User: The target is an oxidoreductase molybdopterin-binding domain-containing protein from Haloarcula.

Target sequence: MSQTPEGRPTVRIDGADPLLLPWDVAAERLSFEVVRGPVAFECASGDRIEREYTGVAVFDLLEAAAMPGDTTHVQFESVNGDLACIPLADLNGAVLALGDGPGTAPGRPRFVSPRVLGPRTVKNVCRLQPRTLAASADREAYERLPLDD

Starting minibinder sequence: MKEITEEKVEKLIKALMKEYPKFKLRFKANVMYAYEVSKNVDEFIKEFREQDKEADDKVYAIIEKYLR

A model of the two together, with the target as the first chain:
């Protein structure tokens, strides 16, 4: 159960110091620096789309939860069971958005990153999990993306 | 063709973690990204320098030792 019975959204961040954060409050009430800036996307058509997102830098969440140093990937899980497995290299500039950009709403956090394409920018995030994958591992085995319909 | 192996990058990361007790996943991400976009050590160093503006000469010496 990733939300309270009253529908109050929470985000669980796994790690040695795991966090359970109510995402229905302003980021400053979560004791994290608020970041705001454009996140640029490149569509399959070649069009460049720029959107404004306000939220918490993903690395600040990982550090606060003390995710292990041997982490290679982070899984972002939605309340609907969607699951994206993102290598650390793709998390530079990544934000867990509060609710002021496309695909977000108050209490409905969205994972966005300048290095991550559409289906992997998971909406309604409820959990971040570390993974330590061997170089030969199949990343897609750790995913359940919403493109299957 | 990529001239840097994943094994060398893993050893580099372990060496950096040992040398810098406050090693952060953000720093590891900079290393992994530089590896992903680079064909050789010179390109790796160029990209890593773009990602991490505060790394000192000791970091670059360790990079050279493990990747070249």
């Amino acid at each position: 159960m990733s939300q309270t019975p009253e529908g109050r959204p929470t985000v669980r961040i796994d790690g040695a110091d795991p966090l359970l954060l109510p995402w229905d409050v302003a980021a400053e009430r979560l004791s994290f620096e608020v970041v705001r800036g454009p996140v640029a996307f490149e569509c399959a058509s070649g069009d460049r789309i720029e959107r404004e997102y306000t939220g918490v830098a993903v690395f600040d969440l990982l550090e606060a939860a003390a995710m292990p140093g041997d982490t290679t990937h982070v899984q972002f899980e939605s309340v609907n069971g969607d699951l994206a497995c993102i290598p650390l290299a793709d998390l530079n500039g990544a934000v867990l958005a509060l609710g002021d950009g496309p695909g977000t709403a108050p209490g409905r956090p969205r994972f966005v990153s300048p290095r991550v394409l559409g289906p992997r920018t998971v909406k309604n995030v409820c959990r971040l999990q570390p993974r330590t994958l061997a170089a030969s591992a199949d990343r897609e085995a750790y995913e359940r993306l919403p493109l299957d319909d | 063709m990529k001239e840097i192996t994943e094994e060398k990058v893993e050893k580099l990361i372990k060496a950096l973690m040992k040398e810098y007790p406050k090693f952060k996943l953000r720093f590891k991400a900079n290393v992994m990204y530089a590896y992903e976009v680079s064909k050789n050590v010179d390109e790796f160093i160029k990209e890593f320098r773009e990602q991490d503006k505060e790394a000192d000469d000791k970091v670059y010496a360790i990079i050279e030792k493990y990747l070249r």

Expert: The structures and changes in binding described here are all predicted rather than measured.

User: Does the binder mutation A29F favour or disfavour binding to the target?

Expert: It is predicted to disfavour binding strongly. A29, in the binder's second helix, rests against target F59 and L88. With phenylalanine there, no reliable bound structure emerges, which suggests there is too little room for a ring.

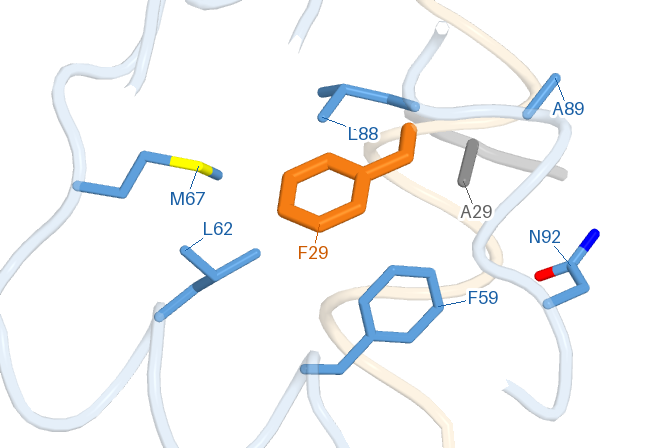
A29F beside target F59, L62 and L88, with the old side chain in gray, the new one in orange and target residues in blue. In every panel, a dashed line is a polar contact in that particular model; some don't hold up in repeat predictions, and the text doesn't count them.

User: Is it true, as my colleague thinks, that the Y33F candidate should bind more poorly than the starting design?

Expert: No, predicted binding is comparable, so Y33 stays. This helix 2 tyrosine lies against target A89 and R115, while phenylalanine keeps only R115. The hydroxyl and the A89 contact seem to add little.

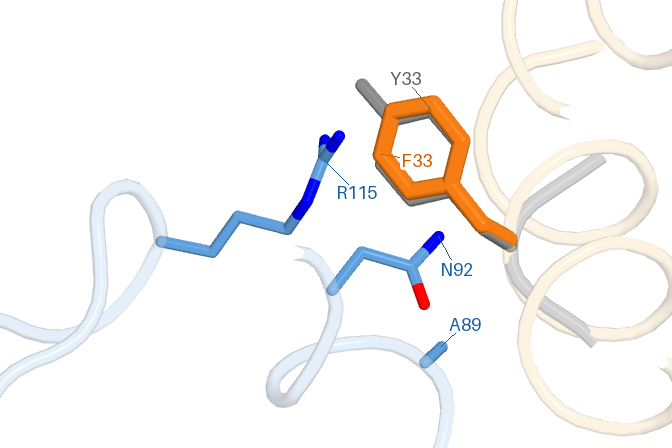
Y33F with target A89, N92 and R115.

User: I'm tempted to drop the candidate with A29V and E36Y. Would that mean missing a better binder?

Expert: No, drop it; predicted binding declines sharply. In helix 2, A29 meets target F59 and L88, and E36 sits near the like charge of target D90. The double mutant cannot be placed with confidence. Branched valine may crowd the interface, but the effects of the two mutations cannot be separated.

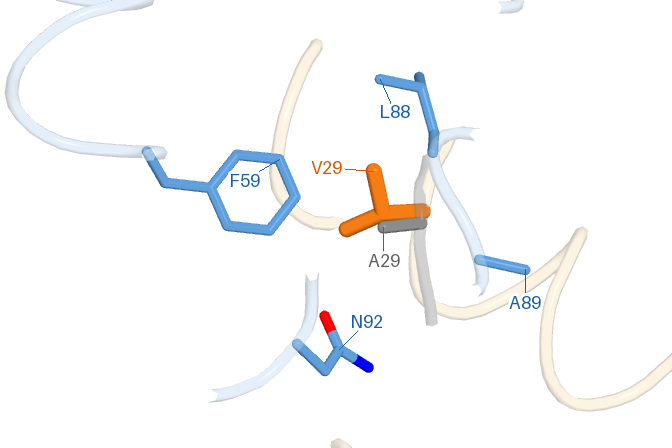
A29V laid onto the earlier design's pose, near target F59, L88, A89 and N92.

User: Would L25A together with Y33L likely compromise the binder's hold on the target?

Expert: Yes, the predicted hold is far weaker. Binder L25, also in helix 2, nestles among target F59, L62, G69 and T71, while Y33 covers target A89 and R115. The candidate has no dependable bound arrangement. Both side chains shrink, so lost packing is a plausible cause, though neither mutation can be singled out.

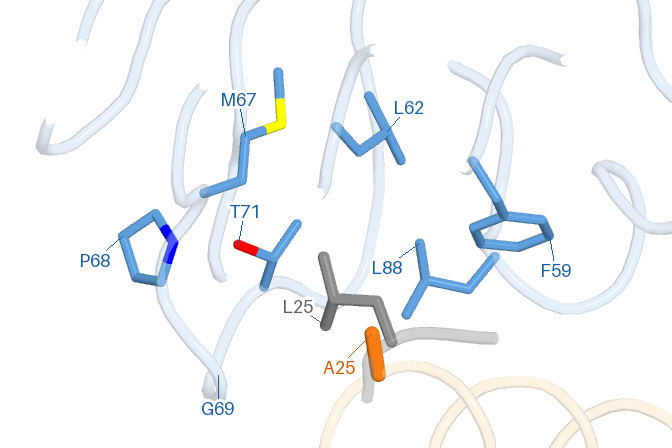
L25A laid onto the earlier design's pose, among target F59, L62, G69 and T71.

User: Is this binder improved by K28E?

Expert: It appears not; predicted binding worsens greatly. From helix 2, K28 hydrogen-bonds to the backbone of target G69 and T71 and leans on target L88. Glutamate leaves the binding mode uncertain. It reverses the charge and cannot donate hydrogen bonds to backbone carbonyls, which may explain the loss.

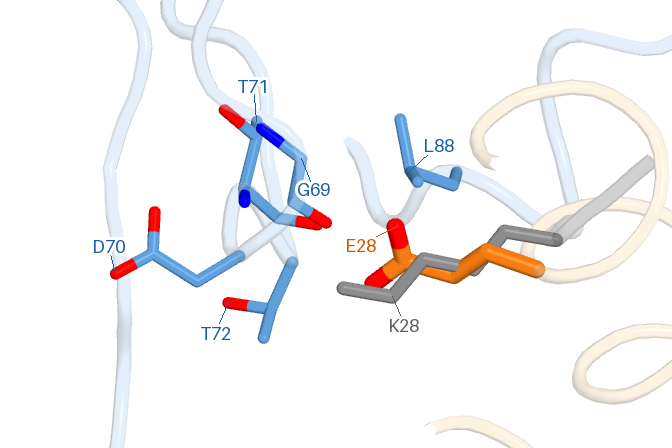
K28E laid onto the earlier design's pose, near target G69, D70, T71 and L88.

User: Comment on whether K28H favours or disfavours binding.

Expert: It disfavours binding in the prediction. No trustworthy complex emerges to show what replaces lysine's contacts with target G69, T71 and L88. Histidine is shorter, stiffer and mostly uncharged, so it probably serves this target loop less well.

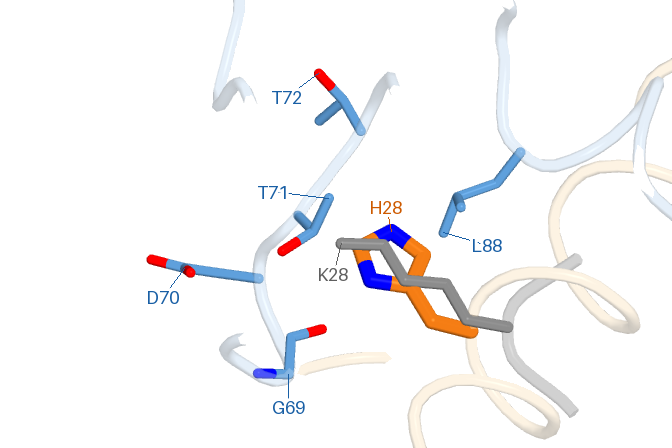
K28H with target G69, D70, T71 and L88.

User: My colleague expects E36I to bind more poorly than the best design so far. What is your opinion?

Expert: Predicted binding is comparable, and the mutation is not kept. Isoleucine removes the negative charge near target D90 but only grazes target A89. Any repulsion from binder E36 therefore seems to cost little.

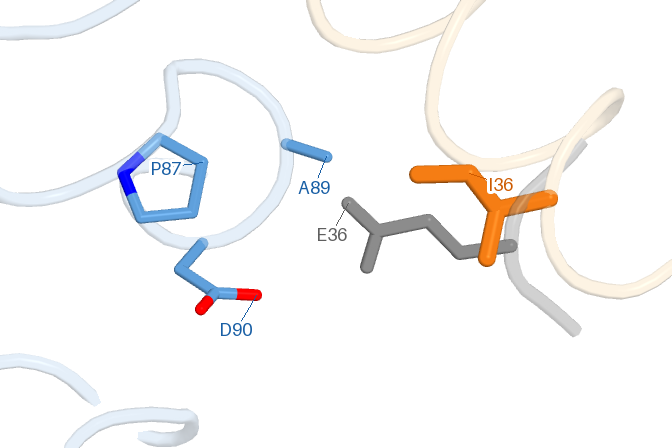
E36I beside target P87, A89 and D90.

User: If I drop A29E from the panel, am I missing a better binder?

Expert: No, drop it; computed binding falls steeply. Alanine fits against target F59 and L88, whereas the glutamate candidate finds no convincing position. A larger, charged side chain is probably hard to bury against these hydrophobic residues.

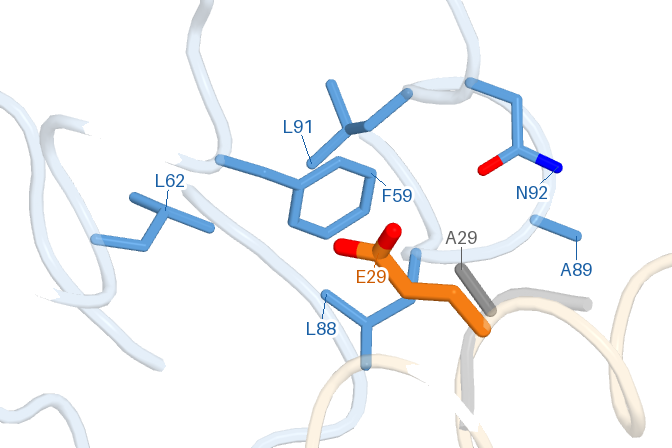
A29E laid onto the earlier design's pose, near target F59, L62 and L88.

User: Would L25M likely compromise the hold on the target?

Expert: Yes, the modelled hold weakens, so the starting sequence remains the best design so far. Leucine contacts target F59, L62, G69 and T71, but with methionine the binder's placement is uncertain. Both are hydrophobic and similar in size, and the contacts offer no clear explanation.

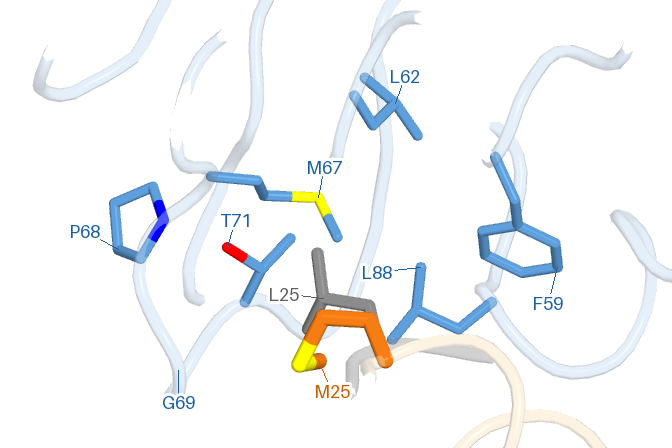
L25M among target F59, L62, G69 and T71.

User: Does F23Q improve the binder?

Expert: It appears so; predicted binding is far stronger, and this becomes the best design so far. F23, in the binder loop before helix 2, has no lasting target contact, and glutamine only brushes target E63.

More changes next door. Binder K24 trades its packing against E63 for a hydrogen bond from its own backbone to that residue. It also bonds to the backbone of target M67 and rests on target G69, while binder E36 no longer lies close to target D90. The gain may come from letting the start of helix 2 seat differently.

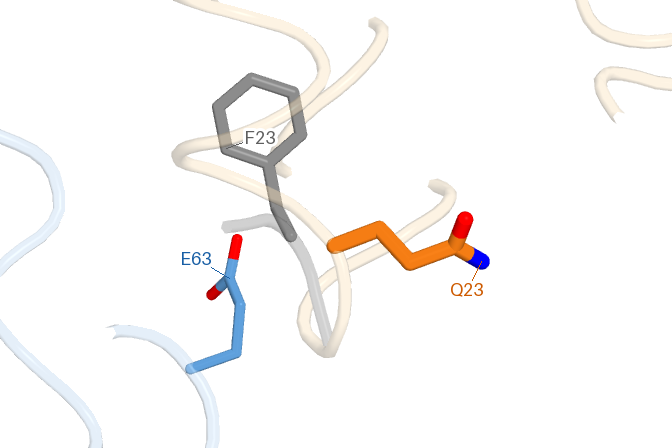
F23Q near target E63, with the old binder laid onto the new pose.

User: With F23Q carried forward, does K28Q favour or disfavour binding?

Expert: It strongly disfavours predicted binding. Glutamine keeps the hydrogen bonds to the backbone of target G69 and T71 but loses target L88. Binder M17 and K24 also lose their packing against G69, and K24 its bond to target M67. Hydrogen bonding alone seems insufficient here, so lysine's charge or long aliphatic stem probably matters too.

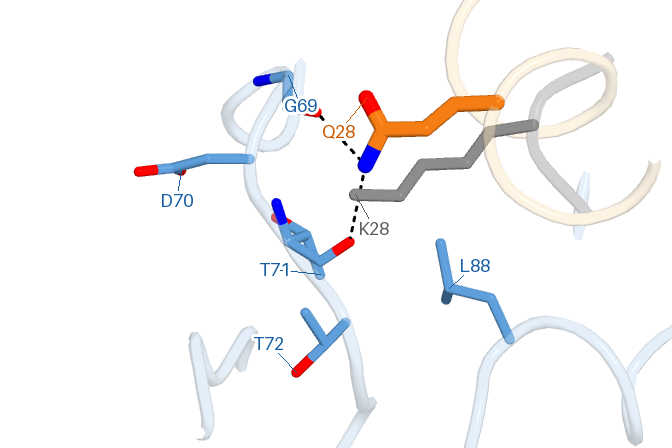
K28Q with target G69, D70, T71 and L88.

User: Is my colleague right to expect poorer binding from L25N?

Expert: Yes, predicted binding is much poorer. L25 now lies against target L62, E63, M67, G69 and T71, and its backbone hydrogen-bonds to E63. Asparagine gives no well-defined complex. A short polar amide is probably a poor substitute for leucine beside the nonpolar L62 and M67.

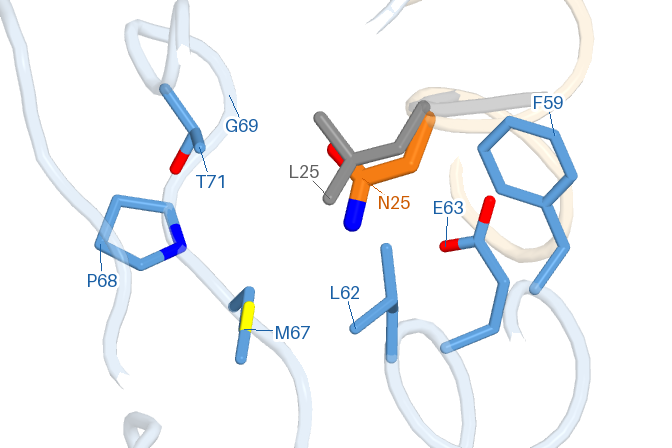
L25N laid onto the earlier design's pose, among target L62, E63, M67 and G69.

User: I'm tempted to leave out A29G. Would I miss a better binder?

Expert: Yes, keep it; it is predicted to bind better and joins F23Q in the best design so far. Alanine presses on target F59 and L88, whereas glycine just skims them and target A89. Binder L25 now reaches L88, although binder Q51 loses its hydrogen bond to target N92.

Glycine usually costs helix stability, but here the missing methyl may let helix 2 settle closer. That would fit the poor showing of every candidate with a larger residue at this position.

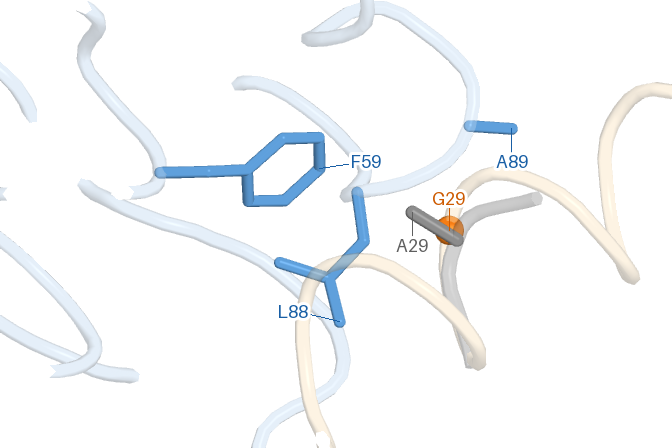
A29G facing target F59, L88 and A89.

User: Would M17K with L25Y likely compromise the binder's hold?

Expert: Yes, the expected loss is large. M17, in binder helix 1, touches target G69, while L25 sits among target F59, L62, E63, M67, G69 and L88. No credible bound structure remains after the change. Tyrosine may be too bulky, or lysine may suit the G69 contact poorly, but neither is tested alone.

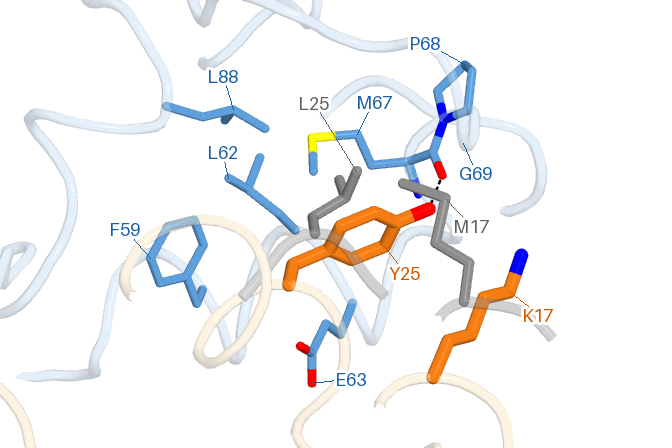
L25Y and M17K with target F59, L62, M67, G69 and L88.

User: Is the binder improved by L25M together with N30Q?

Expert: It appears so; predicted binding is stronger, and both mutations are carried forward. M25 keeps leucine's contacts with target L62, E63 and G69, including the backbone bond to E63, but gives up F59, M67 and L88. Q30, in helix 2, hydrogen-bonds to target N92 as asparagine does. In binder helix 3, E47 gains a salt bridge and Q51 a hydrogen bond to target R115, while binder K24 loses target M67 and G69.

The pair may shift the binder toward R115. L25M alone is unfavourable in the starting design, but F23Q and A29G are now present too, so the credit cannot simply go to N30Q.

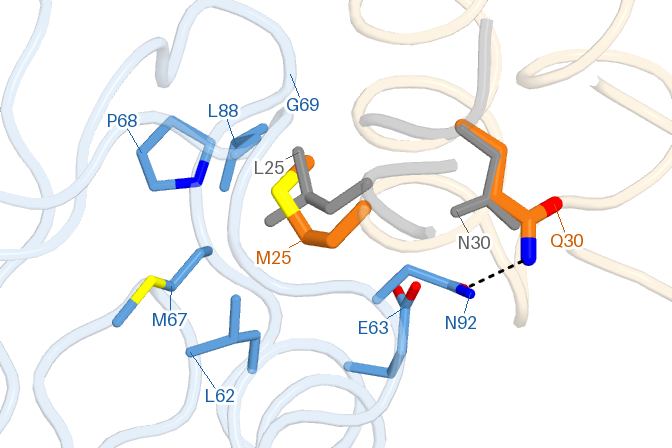
L25M and N30Q with target L62, E63, G69 and N92.

User: Comment on whether M25W favours or disfavours binding.

Expert: It is predicted to disfavour binding heavily. Methionine fits against target L62, E63 and G69, whereas the tryptophan candidate cannot be reliably positioned. Its rigid double ring is probably too large for the space.

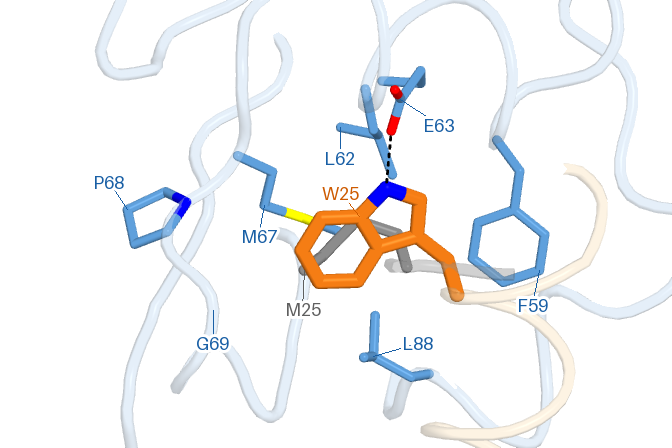
M25W among target F59, L62, E63 and G69.

User: My colleague thinks E47V should bind more poorly than the best design so far. Is that true?

Expert: No, computed binding is comparable, and E47 stays. Valine gives up the salt bridge from helix 3 to target R115 and makes no persistent contact of its own. The bridge seems to contribute little, perhaps because pairing the charges barely repays the cost of shedding water.

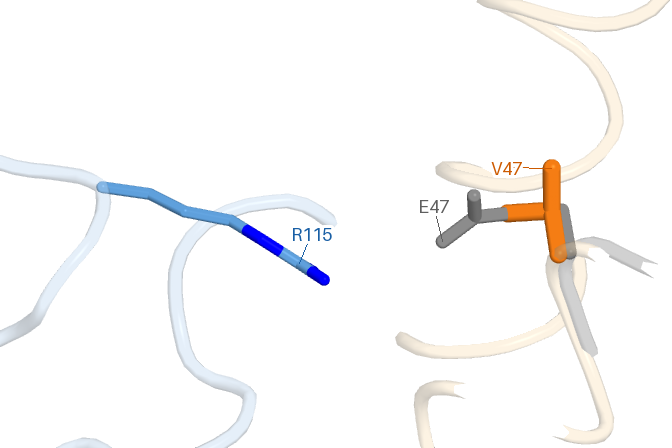
E47V near target R115.

User: Would dropping the candidate with Q23Y and E47L mean missing a better binder?

Expert: No, it is predicted to bind about the same, so neither mutation is kept. Tyrosine in the binder loop makes only glancing contact with target E63, as glutamine does, and leucine loses the salt bridge to target R115 without replacing it. Unless the effects cancel, position 23 does not specifically need glutamine. Its own contacts do not explain why phenylalanine fares worse there.

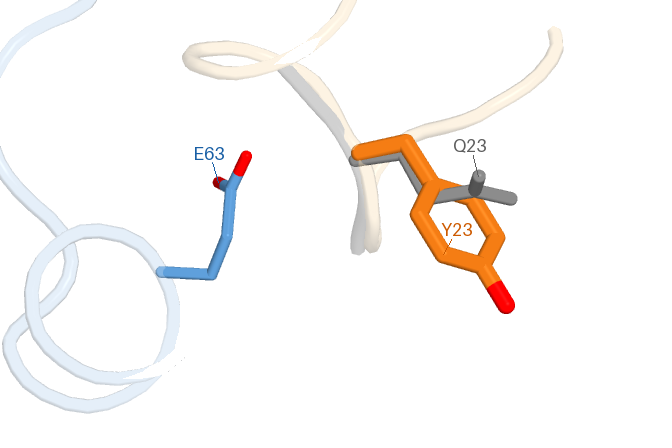
Q23Y beside target E63.

User: Which design is best overall?

Expert: The one carrying F23Q, L25M, A29G and N30Q. It is predicted to bind far better than the start, with a confidently modelled interface.

Final sequence: MKEITEEKVEKLIKALMKEYPKQKMRFKGQVMYAYEVSKNVDEFIKEFREQDKEADDKVYAIIEKYLR

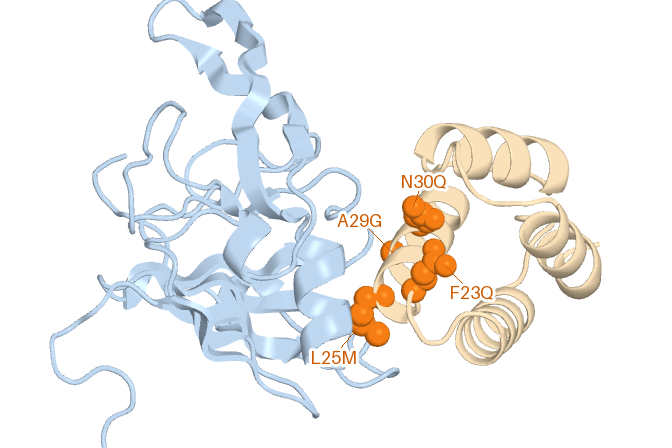
The whole final complex, with the target in pale blue, the binder in pale orange and side chains that differ from the start as orange spheres.

User: What does this target want from a binder?

Expert: The predictions favour an interface carried by binder helix 2, with the backbone of residues 24 to 26 hydrogen-bonding to target E63 and R26 resting on target F59. Just before that helix, glutamine at 23 does much better than phenylalanine. Position 25 suits a medium-sized hydrophobic side chain against target L62 and G69: leucine, or methionine alongside the other retained mutations. Position 28 favours lysine, which reaches both the backbone of target G69 and T71 and the side chain of L88. Position 29 should be tiny, preferably glycine.

Further along, the best design has the amides of Q30 and Q51 bonding to target N92 and R115 respectively, and an aromatic ring at 33 against R115. The Y33 hydroxyl and the charges at binder positions 36 and 47 appear to matter little.

The predictions argue against replacing K28, against small, polar or bulky aromatic residues at 25, and against anything larger than alanine at 29.